Mutations in a minibinder against a lipase domain-containing protein

The target is a lipase domain-containing protein, with the sequence: MKRWDDNRNDEKRFTQKLDSLKYNFGNCPVYFEEPCSPYATKFILSTGKGDNVSYHDLDPLQPIIPKDYNVFLPLKIVVHGYGGLNVDSATTNVTKAYQDVGYNVIIVDWEPLASLPCYVTAYLNTWHVGQCLGILSVNLLSYGITPSLTHVIGFSLGAHVAGFAGANIKNAVGFPFMRITGNSFLIR

The site considered spans a stretch of strand and loop near the target's N-terminus and neighbouring helices. All structures and binding changes described here are computational predictions, not measurements.

The starting binder, a 65-residue minibinder, is the initial lead: EVKVFTAEDAENTTVEVADDSEKTPDVTEDGDVTTVVVYYKDKDGNDKTVTFIFEPGKPVIIIEQ

Here is the predicted structure of the unmutated complex.
Amino acid sequence: MKRWDDNRNDEKRFTQKLDSLKYNFGNCPVYFEEPCSPYATKFILSTGKGDNVSYHDLDPLQPIIPKDYNVFLPLKIVVHGYGGLNVDSATTNVTKAYQDVGYNVIIVDWEPLASLPCYVTAYLNTWHVGQCLGILSVNLLSYGITPSLTHVIGFSLGAHVAGFAGANIKNAVGFPFMRITGNSFLIR
Amino acid sequence: EVKVFTAEDAENTTVEVADDSEKTPDVTEDGDVTTVVVYYKDKDGNDKTVTFIFEPGKPVIIIEQ
């Protein structure tokens, strides 16, 4: 019997991952034990330029980098803050600006762990997301994409993600990211 | 008491998270170690704290007081 013919088992697996995200203080999930869950944190790589960008979902444990990745430019990693990508326009505007130049951009979408009204647990979850970004960054080394050519930009709580990822990558490989930018002007 | 917070502990713990005008976490950093103190009220209304210690490459340490 094929597993994919059993849709109810696939939904149960998603429910278990969502229940793991609900390590909650009340109704607010806290996620500490698994470094990277594709249901809690998504890493979306854009390649190309301007209106001709392509988007690629990256598995942080086994990333697959597309052939049109521009090896001559630094990697930009953009991390949204509390409430997700759609709470303010700054994350989207910065991403678009980098895409217009032709930078490779990784968008870190951690909205399930950063949702209103769960500010305290979102703060705690920045550790988990930071570790997951660090793991992705280590695995990118197999493609020659190094921390010394990587710039991480965090908005609001995303700045804490960036800082934790910076500490993680430095601990793992001995080198910091090229640059970490924290934008505290972004509201929750 | 020091314990490692597990997924099972999270599912069995009920905490009202203050996400409006209540105390925000106290955060301190010492090198690569970050300590976060969370203030909450238990279901009986008692003031409680829980401390999280984050260090790269190590499990999260959780201290209840």
């Amino acid at each position: 019997m094929k597993r994919w013919d059993d849709n109810r088992n696939d939904e149960k697996r998603f429910t278990q991952k969502l229940d793991s995200l609900k390590y909650n203080f009340g109704n607010c999930p806290v996620y500490f034990e698994e470094p990277c869950s594709p249901y809690a944190t998504k890493f979306i790589l854009s390649t190309g330029k301007g209106d001709n960008v392509s988007y690629h979902d990256l598995d942080p444990l086994q990333p697959i980098i597309p052939k049109d990745y521009n090896v001559f430019l630094p990697l930009k990693i953009v991390v949204h803050g509390y409430g997700g990508l759609n709470v303010d326009s700054a994350t989207t505007n910065v991403t678009k600006a980098y895409q217009d130049v032709g930078y490779n951009v990784i968008i870190v979408d951690w909205e399930p762990l950063a949702s209103l009204p769960c500010y305290v647990t979102a703060y705690l979850n920045t550790w988990h997301v930071g570790q997951c970004l660090g793991i992705l960054s280590v695995n990118l080394l197999s493609y020659g994409i190094t921390p010394s050519l990587t710039h991480v930009i965090g908005f609001s709580l995303g700045a804490h993600v960036a800082g934790f990822a910076g500490a993680n990558i430095k601990n793992a490989v001995g080198f910091p990211f090229m640059r970490i930018t924290g934008n505290s002007f972004l509201i929750r | 008491e020091v314990k490692v917070f597990t997924a099972e502990d999270a599912e069995n713990t009920t905490v009202e998270v203050a996400d409006d005008s209540e105390k925000t976490p106290d955060v301190t950093e010492d090198g690569d170690v970050t300590t976060v103190v969370v203030y909450y009220k238990d279901k009986d209304g008692n003031d409680k704290t829980v401390t999280f210690i984050f260090e790269p490459g190590k499990p999260v340490i959780i201290i209840e007081q």

Trial 1 combines p.Thr6Tyr and p.Phe52Leu in strands with p.Asp19Lys and p.Glu55Leu in loops. The starting binder cannot be placed reliably, so the original residues have no assignable contacts. For this variant, predicted affinity falls. Its placement is also uncertain, leaving no structural explanation.

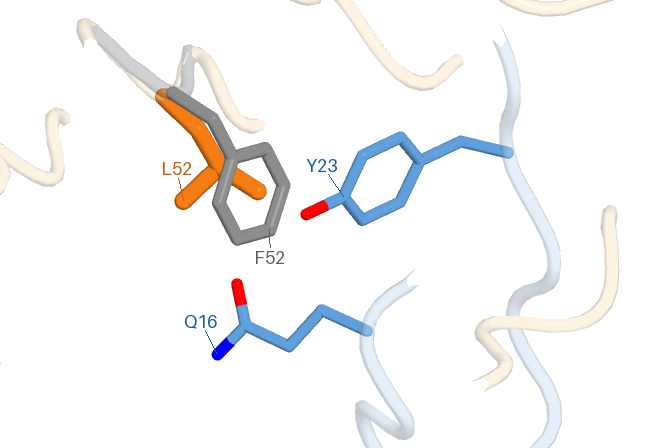
p.Phe52Leu near target Gln16 and Tyr23, with the old binder overlaid on the new pose (old side chain gray, new orange, target residues blue). Here and below, any dashes link polar atoms that lie close in one sampled model; the text follows the consensus of the predictions, so the two can differ.

Trial 2 makes p.Pro25Met in the third strand, again without known contacts. The computed binding call is a large gain, and the variant becomes the current lead. Binder Met25 lies against target Tyr119, Val120 and Tyr123. Methionine probably fills this hydrophobic patch, while restoring the backbone NH that proline lacks may help the strand.

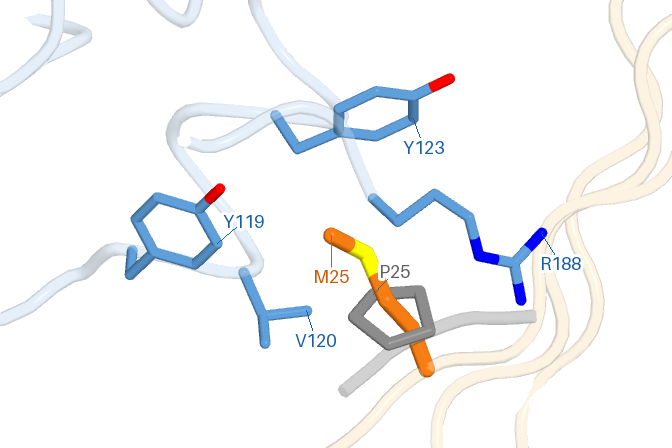
p.Pro25Met with target Tyr119, Val120, Tyr123 and Arg188.

Trial 3 makes p.Phe52Ala in the fifth strand, where the ring contacts target Tyr23, Phe25, Phe32 and Leu124. Should it be adopted, the target is expected to be held far more weakly. Alanine only grazes Leu124, probably leaving a cavity in this aromatic cluster.

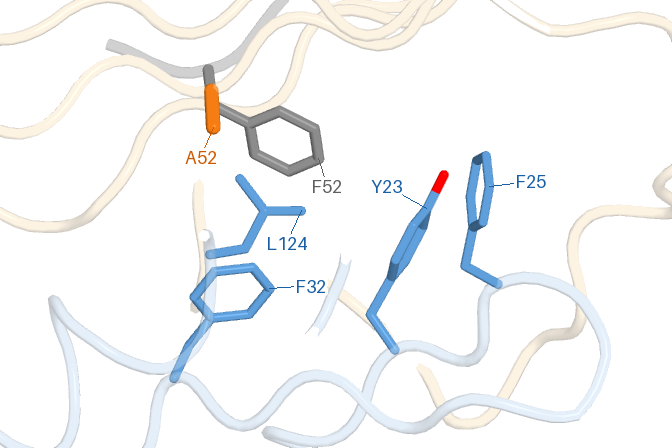
p.Phe52Ala with target Tyr23, Phe25, Phe32 and Leu124.

Trial 4 makes p.Lys23Met at a loop residue resting on target Phe25 and Val120. Placed in the current lead, it shifts predicted binding favorably and is kept. Methionine retains both partners, binder Asp20 gains contact with target Cys28 and a hydrogen bond to the Asn27 backbone, and binder Ser21 meets target Pro117. A flexible, uncharged chain likely suits this nonpolar spot better than lysine.

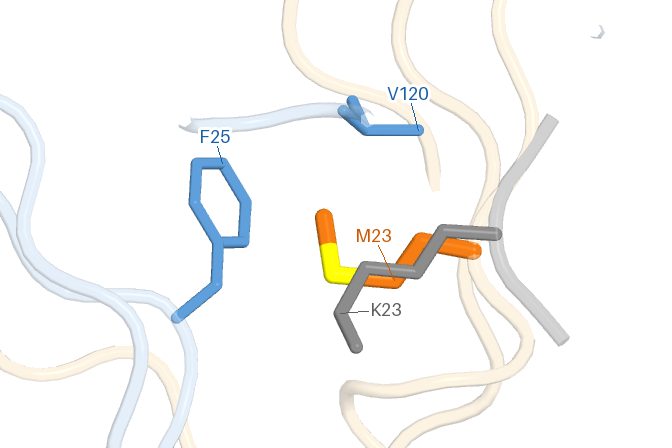
p.Lys23Met with target Phe25 and Val120.

Trial 5 makes p.Glu11Gly at a loop residue that brushes target Lys22. The modelled complex is about as stable as before, and the current lead stands. Glycine skims target Leu21 and Lys22, suggesting that the glutamate contributes little.

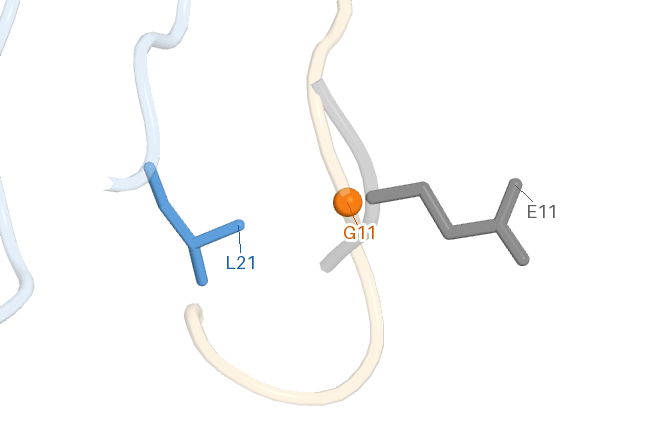
p.Glu11Gly with target Leu21.

Trial 6 combines p.Ser21Ala, p.Val36Leu, p.Tyr40Leu and p.Val50Ile. Loop Ser21 contacts target Pro117; in the strands, Val36 meets target Tyr123 and Leu124, Tyr40 meets Phe25, and Val50 meets Tyr23 and Phe25. The set greatly weakens predicted affinity. The pose shifts, binder Ala21 and Ile50 lose target Pro117 and Tyr23 respectively, and binder Asp20 disengages. Even conservative changes may disturb the fit, though none is isolated here.

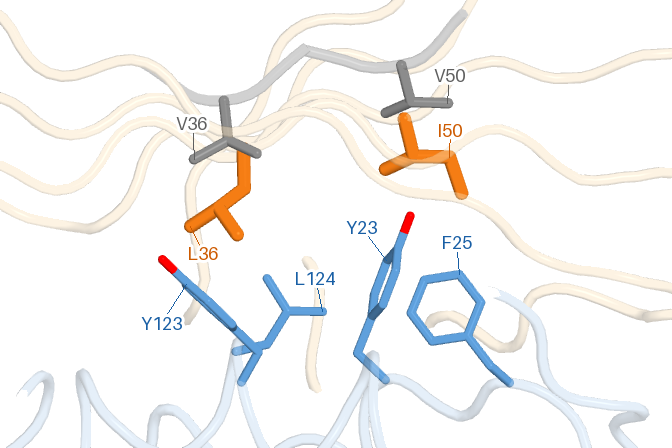
p.Val36Leu and p.Val50Ile with target Tyr23, Phe25, Tyr123 and Leu124.

Trial 7 combines the loop mutations p.Ala7Ile, p.Asn12Trp, p.Asp20Ser and p.Val60Arg. Ala7 contacts target Phe32, Asn12 grazes Leu21 and Lys22, Asp20 engages Asn27 and Cys28, and Val60 meets Phe32 and Trp127. Predicted affinity falls sharply. Binder Trp12 spreads over the target strand and Arg60 hydrogen-bonds to the backbone of target Leu18 and Phe32, but the pose moves and contacts with target Tyr23, Asn24 and Phe25 are lost elsewhere. The added bulk may displace the binder.

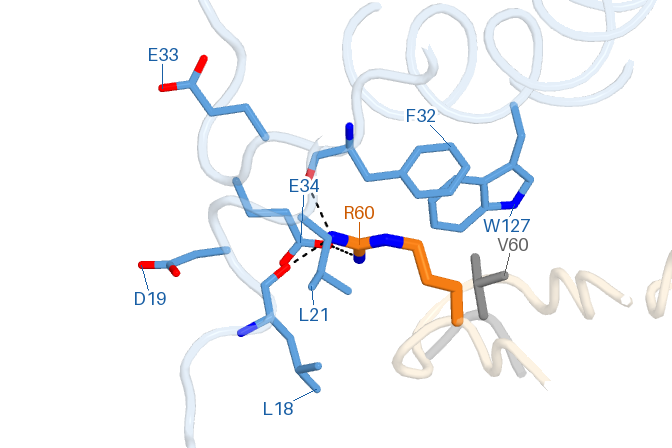
p.Val60Arg with target Leu18, Asp19, Leu21, Phe32, Glu33, Glu34 and Trp127.

Trial 8 combines p.Ala7Lys, p.Val17Tyr, p.Met25Glu and p.Glu64Tyr. Ala7 contacts target Phe32, Val17 meets Phe25, Met25 sits among Tyr119, Val120, Tyr123 and Leu186, and Glu64 hydrogen-bonds to Tyr23. The computed call is a large loss, and the binder can no longer be placed reliably. Burying a carboxylate at binder position 25 is a plausible cause, although the other mutations may contribute.

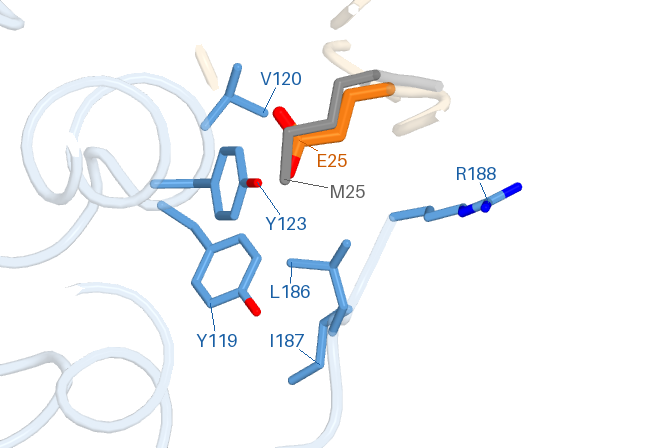
p.Met25Glu, overlaid on the earlier pose, with target Tyr119, Val120, Tyr123 and Leu186 to Arg188.

Trial 9 combines p.Glu11Gln, p.Val50Pro, p.Phe54Leu and p.Glu64Leu. Glu11 brushes target Lys22; in the strands, Val50 contacts target Tyr23 and Phe25, Phe54 spans Leu124 and Trp127, and Glu64 bonds to Tyr23. With these adopted, the target is expected to be held more weakly. Binder Gln11 reaches target Leu21, but binder Pro50 and Leu64 largely give up target Tyr23, and binder Leu54 loses target Leu124. Thinner core packing probably outweighs new hydrogen bonds elsewhere.

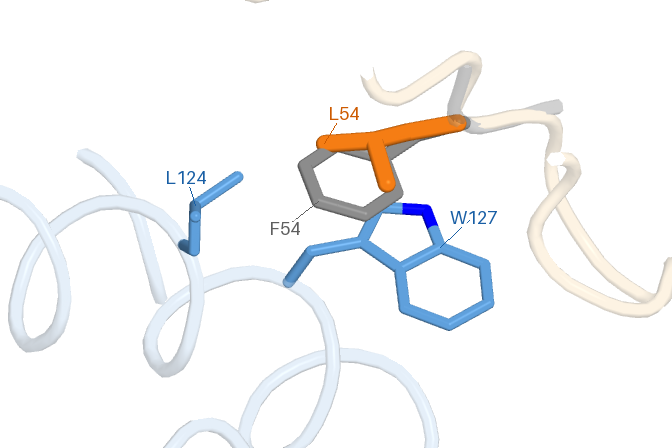
p.Phe54Leu, with the old binder overlaid on the new pose, beside target Leu124 and Trp127.

Trial 10 makes p.Glu55Met at a loop residue just within reach of target Trp127. It leaves predicted binding roughly where it was and is not kept. Methionine is equally peripheral, so its hydrophobicity probably finds little use.

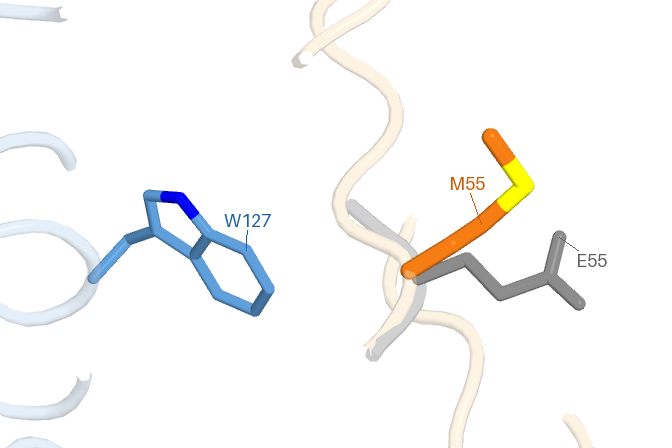
p.Glu55Met with target Trp127.

Trial 11 makes p.Met23Trp, replacing the loop contact with target Phe25 and Val120. The modelled complex is destabilized. Tryptophan keeps both partners and adds target Cys28, but binder Asp20 and Ser21 lose their contacts. The rigid indole seems too bulky for the loop to stay seated.

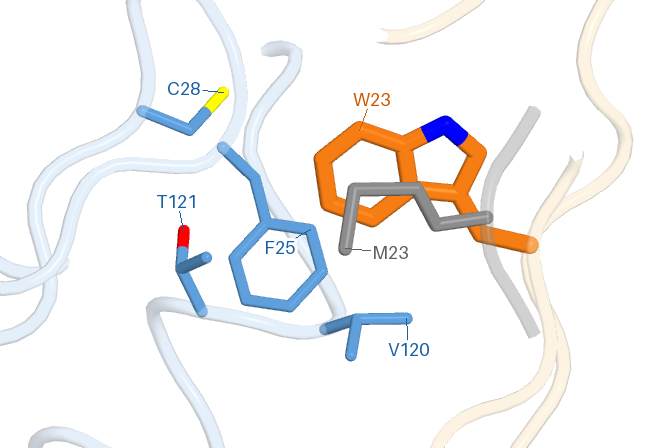
p.Met23Trp with target Phe25, Cys28, Val120 and Thr121.

Trial 12 makes p.Val36Ala in the fourth strand, facing target Tyr123 and Leu124. It weakens predicted affinity. Alanine scarcely reaches Leu124, and binder Ser21, Met25 and Val27 each lose a partner, suggesting that valine also supports the surrounding packing.

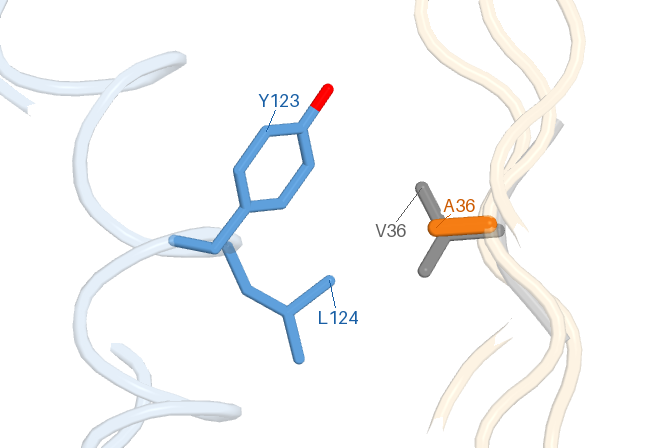
p.Val36Ala with target Tyr123 and Leu124.

Trial 13 makes p.Thr13Gly in the second strand, where threonine contacts target Tyr23 and pairs backbone to backbone with Lys22 and Asn24. Predicted affinity stays about level, and the current lead is unchanged. Glycine loses the Tyr23 contact but keeps the hydrogen bonds, so the main chain appears to matter most here.

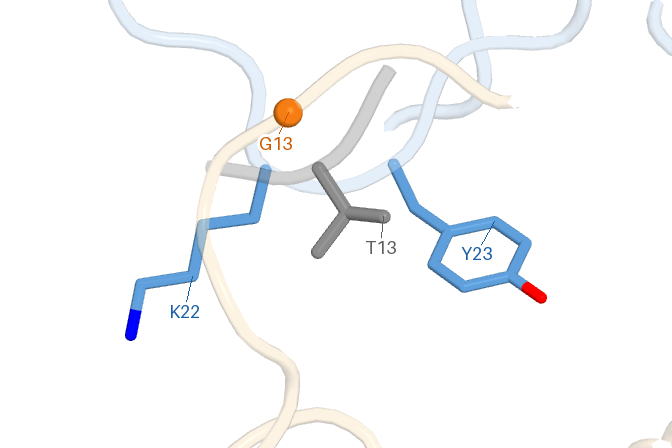
p.Thr13Gly with target Lys22 and Tyr23.

Trial 14 combines p.Thr24Met, p.Thr34Trp, p.Val36Met and p.Val60Lys. Thr24 contacts target Arg188, Thr34 meets Phe164, Val36 faces Tyr123 and Leu124, and Val60 meets Phe32 and Trp127. The computed call is a loss. Binder Trp34 adds target Trp127 and binder Lys60 keeps its partners, but binder Met24 and Met36 lose target Arg188 and Tyr123 respectively. Binder Asp20 and Ser21 also disengage, so the larger side chains may together unsettle the fit.

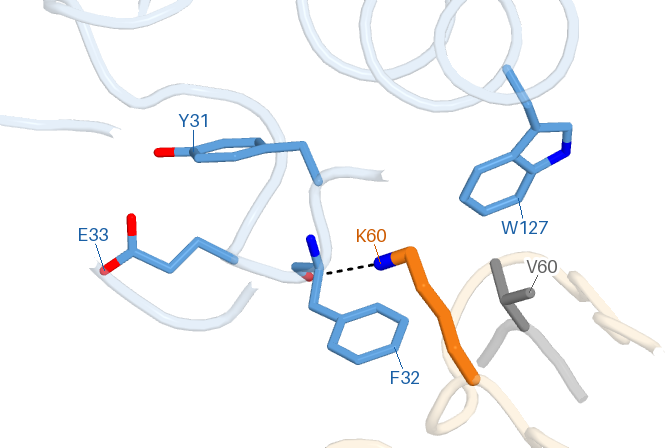
p.Val60Lys with target Tyr31, Phe32, Glu33 and Trp127.

Trial 15 makes p.Glu8Ala at a loop residue grazing target Leu21. The target is expected to be held about equally tightly, and the mutation is set aside. Alanine has no consistent contact, as befits a position outside the main interface.

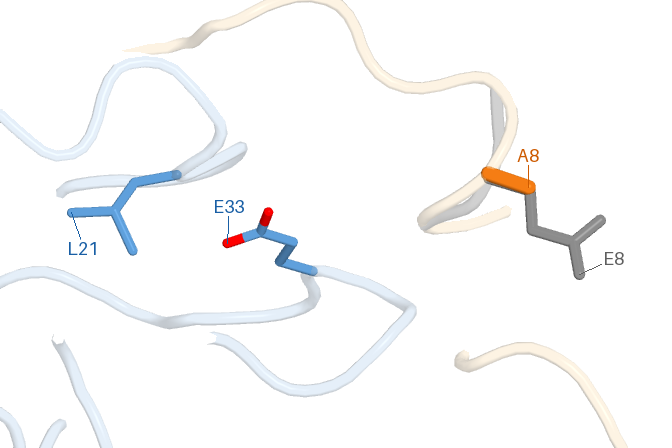
p.Glu8Ala with target Leu21 and Glu33.

Trial 16 combines the loop mutations p.Glu11Lys, p.Asn12Gly, p.Asp20Val and p.Val60Thr. Glu11 and Asn12 brush target Lys22, with Asn12 also near Leu21; Asp20 engages target Asn27 and Cys28, and Val60 contacts Phe32 and Trp127. The set shifts predicted binding favorably and joins the current lead. Binder Lys11 lies against target Leu21 and Phe32, and binder Gly12 forms backbone hydrogen bonds with target Ser20 and Lys22. Binder Val20 keeps only target Cys28, while binder Thr60 makes light contact. Longer strand pairing may explain the gain, but no single mutation can be credited.

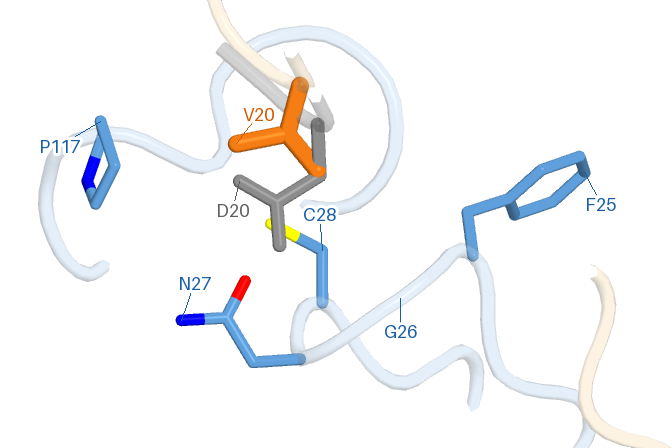
p.Asp20Val with target Phe25, Gly26, Asn27, Cys28 and Pro117.

Trial 17 makes p.Glu55Arg at the loop position bordering target Trp127. The modelled complex is essentially unchanged in stability, and the mutation is not kept. Arginine remains peripheral. The salt bridge from binder Asp26 to target Arg188 disappears without evident cost, suggesting that it is dispensable.

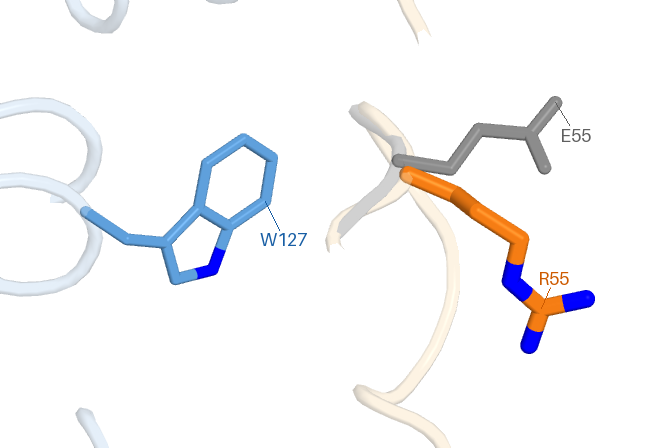
p.Glu55Arg with target Trp127.

Trial 18 combines p.Val17Phe, p.Val50Leu, p.Phe52Gln and p.Pro56Val. Val17 contacts target Phe25, Val50 meets Tyr23 and Phe25, Phe52 fills the aromatic cluster, and loop Pro56 rests on target Trp127, Ala167 and Asn171. The set greatly weakens predicted affinity. Binder Gln52 retains only target Leu124, whereas the other replacements keep or extend their contacts. Losing the ring is the likeliest cause, in line with p.Phe52Ala.

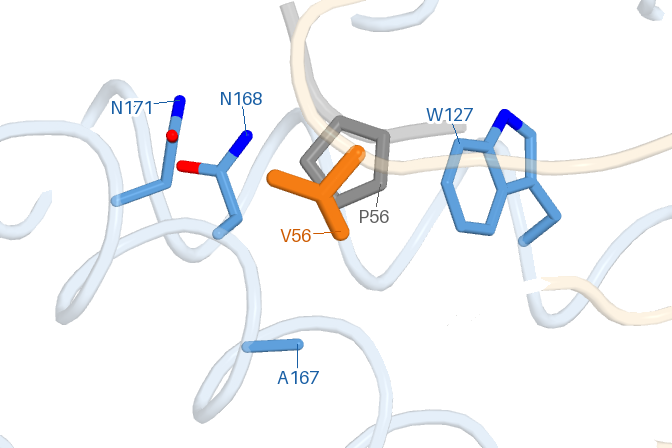
p.Pro56Val with target Trp127, Ala167, Asn168 and Asn171.

The best design is that of trial 16, carrying p.Glu11Lys, p.Asn12Gly, p.Asp20Val, p.Lys23Met, p.Pro25Met and p.Val60Thr. It has a confidently modelled interface and far better predicted binding than the start. Its sequence is: EVKVFTAEDAKGTTVEVADVSEMTMDVTEDGDVTTVVVYYKDKDGNDKTVTFIFEPGKPTIIIEQ

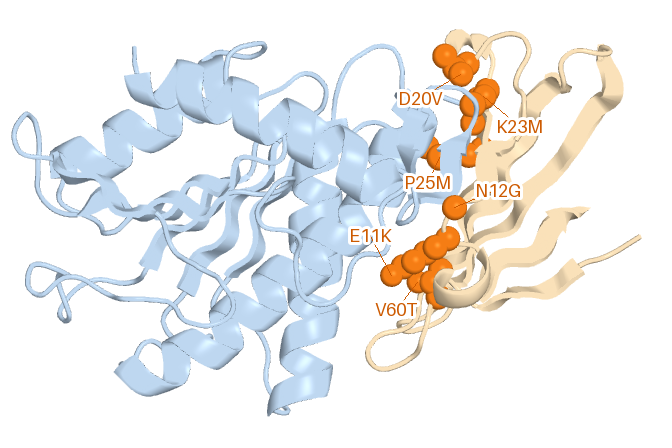
The final complex, with the target pale blue, the binder pale orange and side chains differing from the start as orange spheres.

The predictions favor a binder that covers this target's hydrophobic surface and pairs with its strand. The clearest preferences are methionine at binder position 25 against target Tyr119, Val120, Tyr123 and Leu186, and phenylalanine at binder 52 among target Tyr23, Phe25, Phe32 and Leu124. Binder 23 suits a flexible nonpolar chain, and binder 36 suits valine over alanine. Val50 and Phe54 of the binder extend this surface, though they are changed only in combinations. Binder residues 12, 13 and 15 supply backbone hydrogen bonds to target Ser20, Lys22, Asn24 and Gly26, while binder positions 8, 11, 13 and 55 tolerate the single substitutions tried. The predictions argue against shrinking binder 36 or 52 and against tryptophan at 23 and, less directly, against charge at 25, a polar residue at 52 or several bulky replacements at once.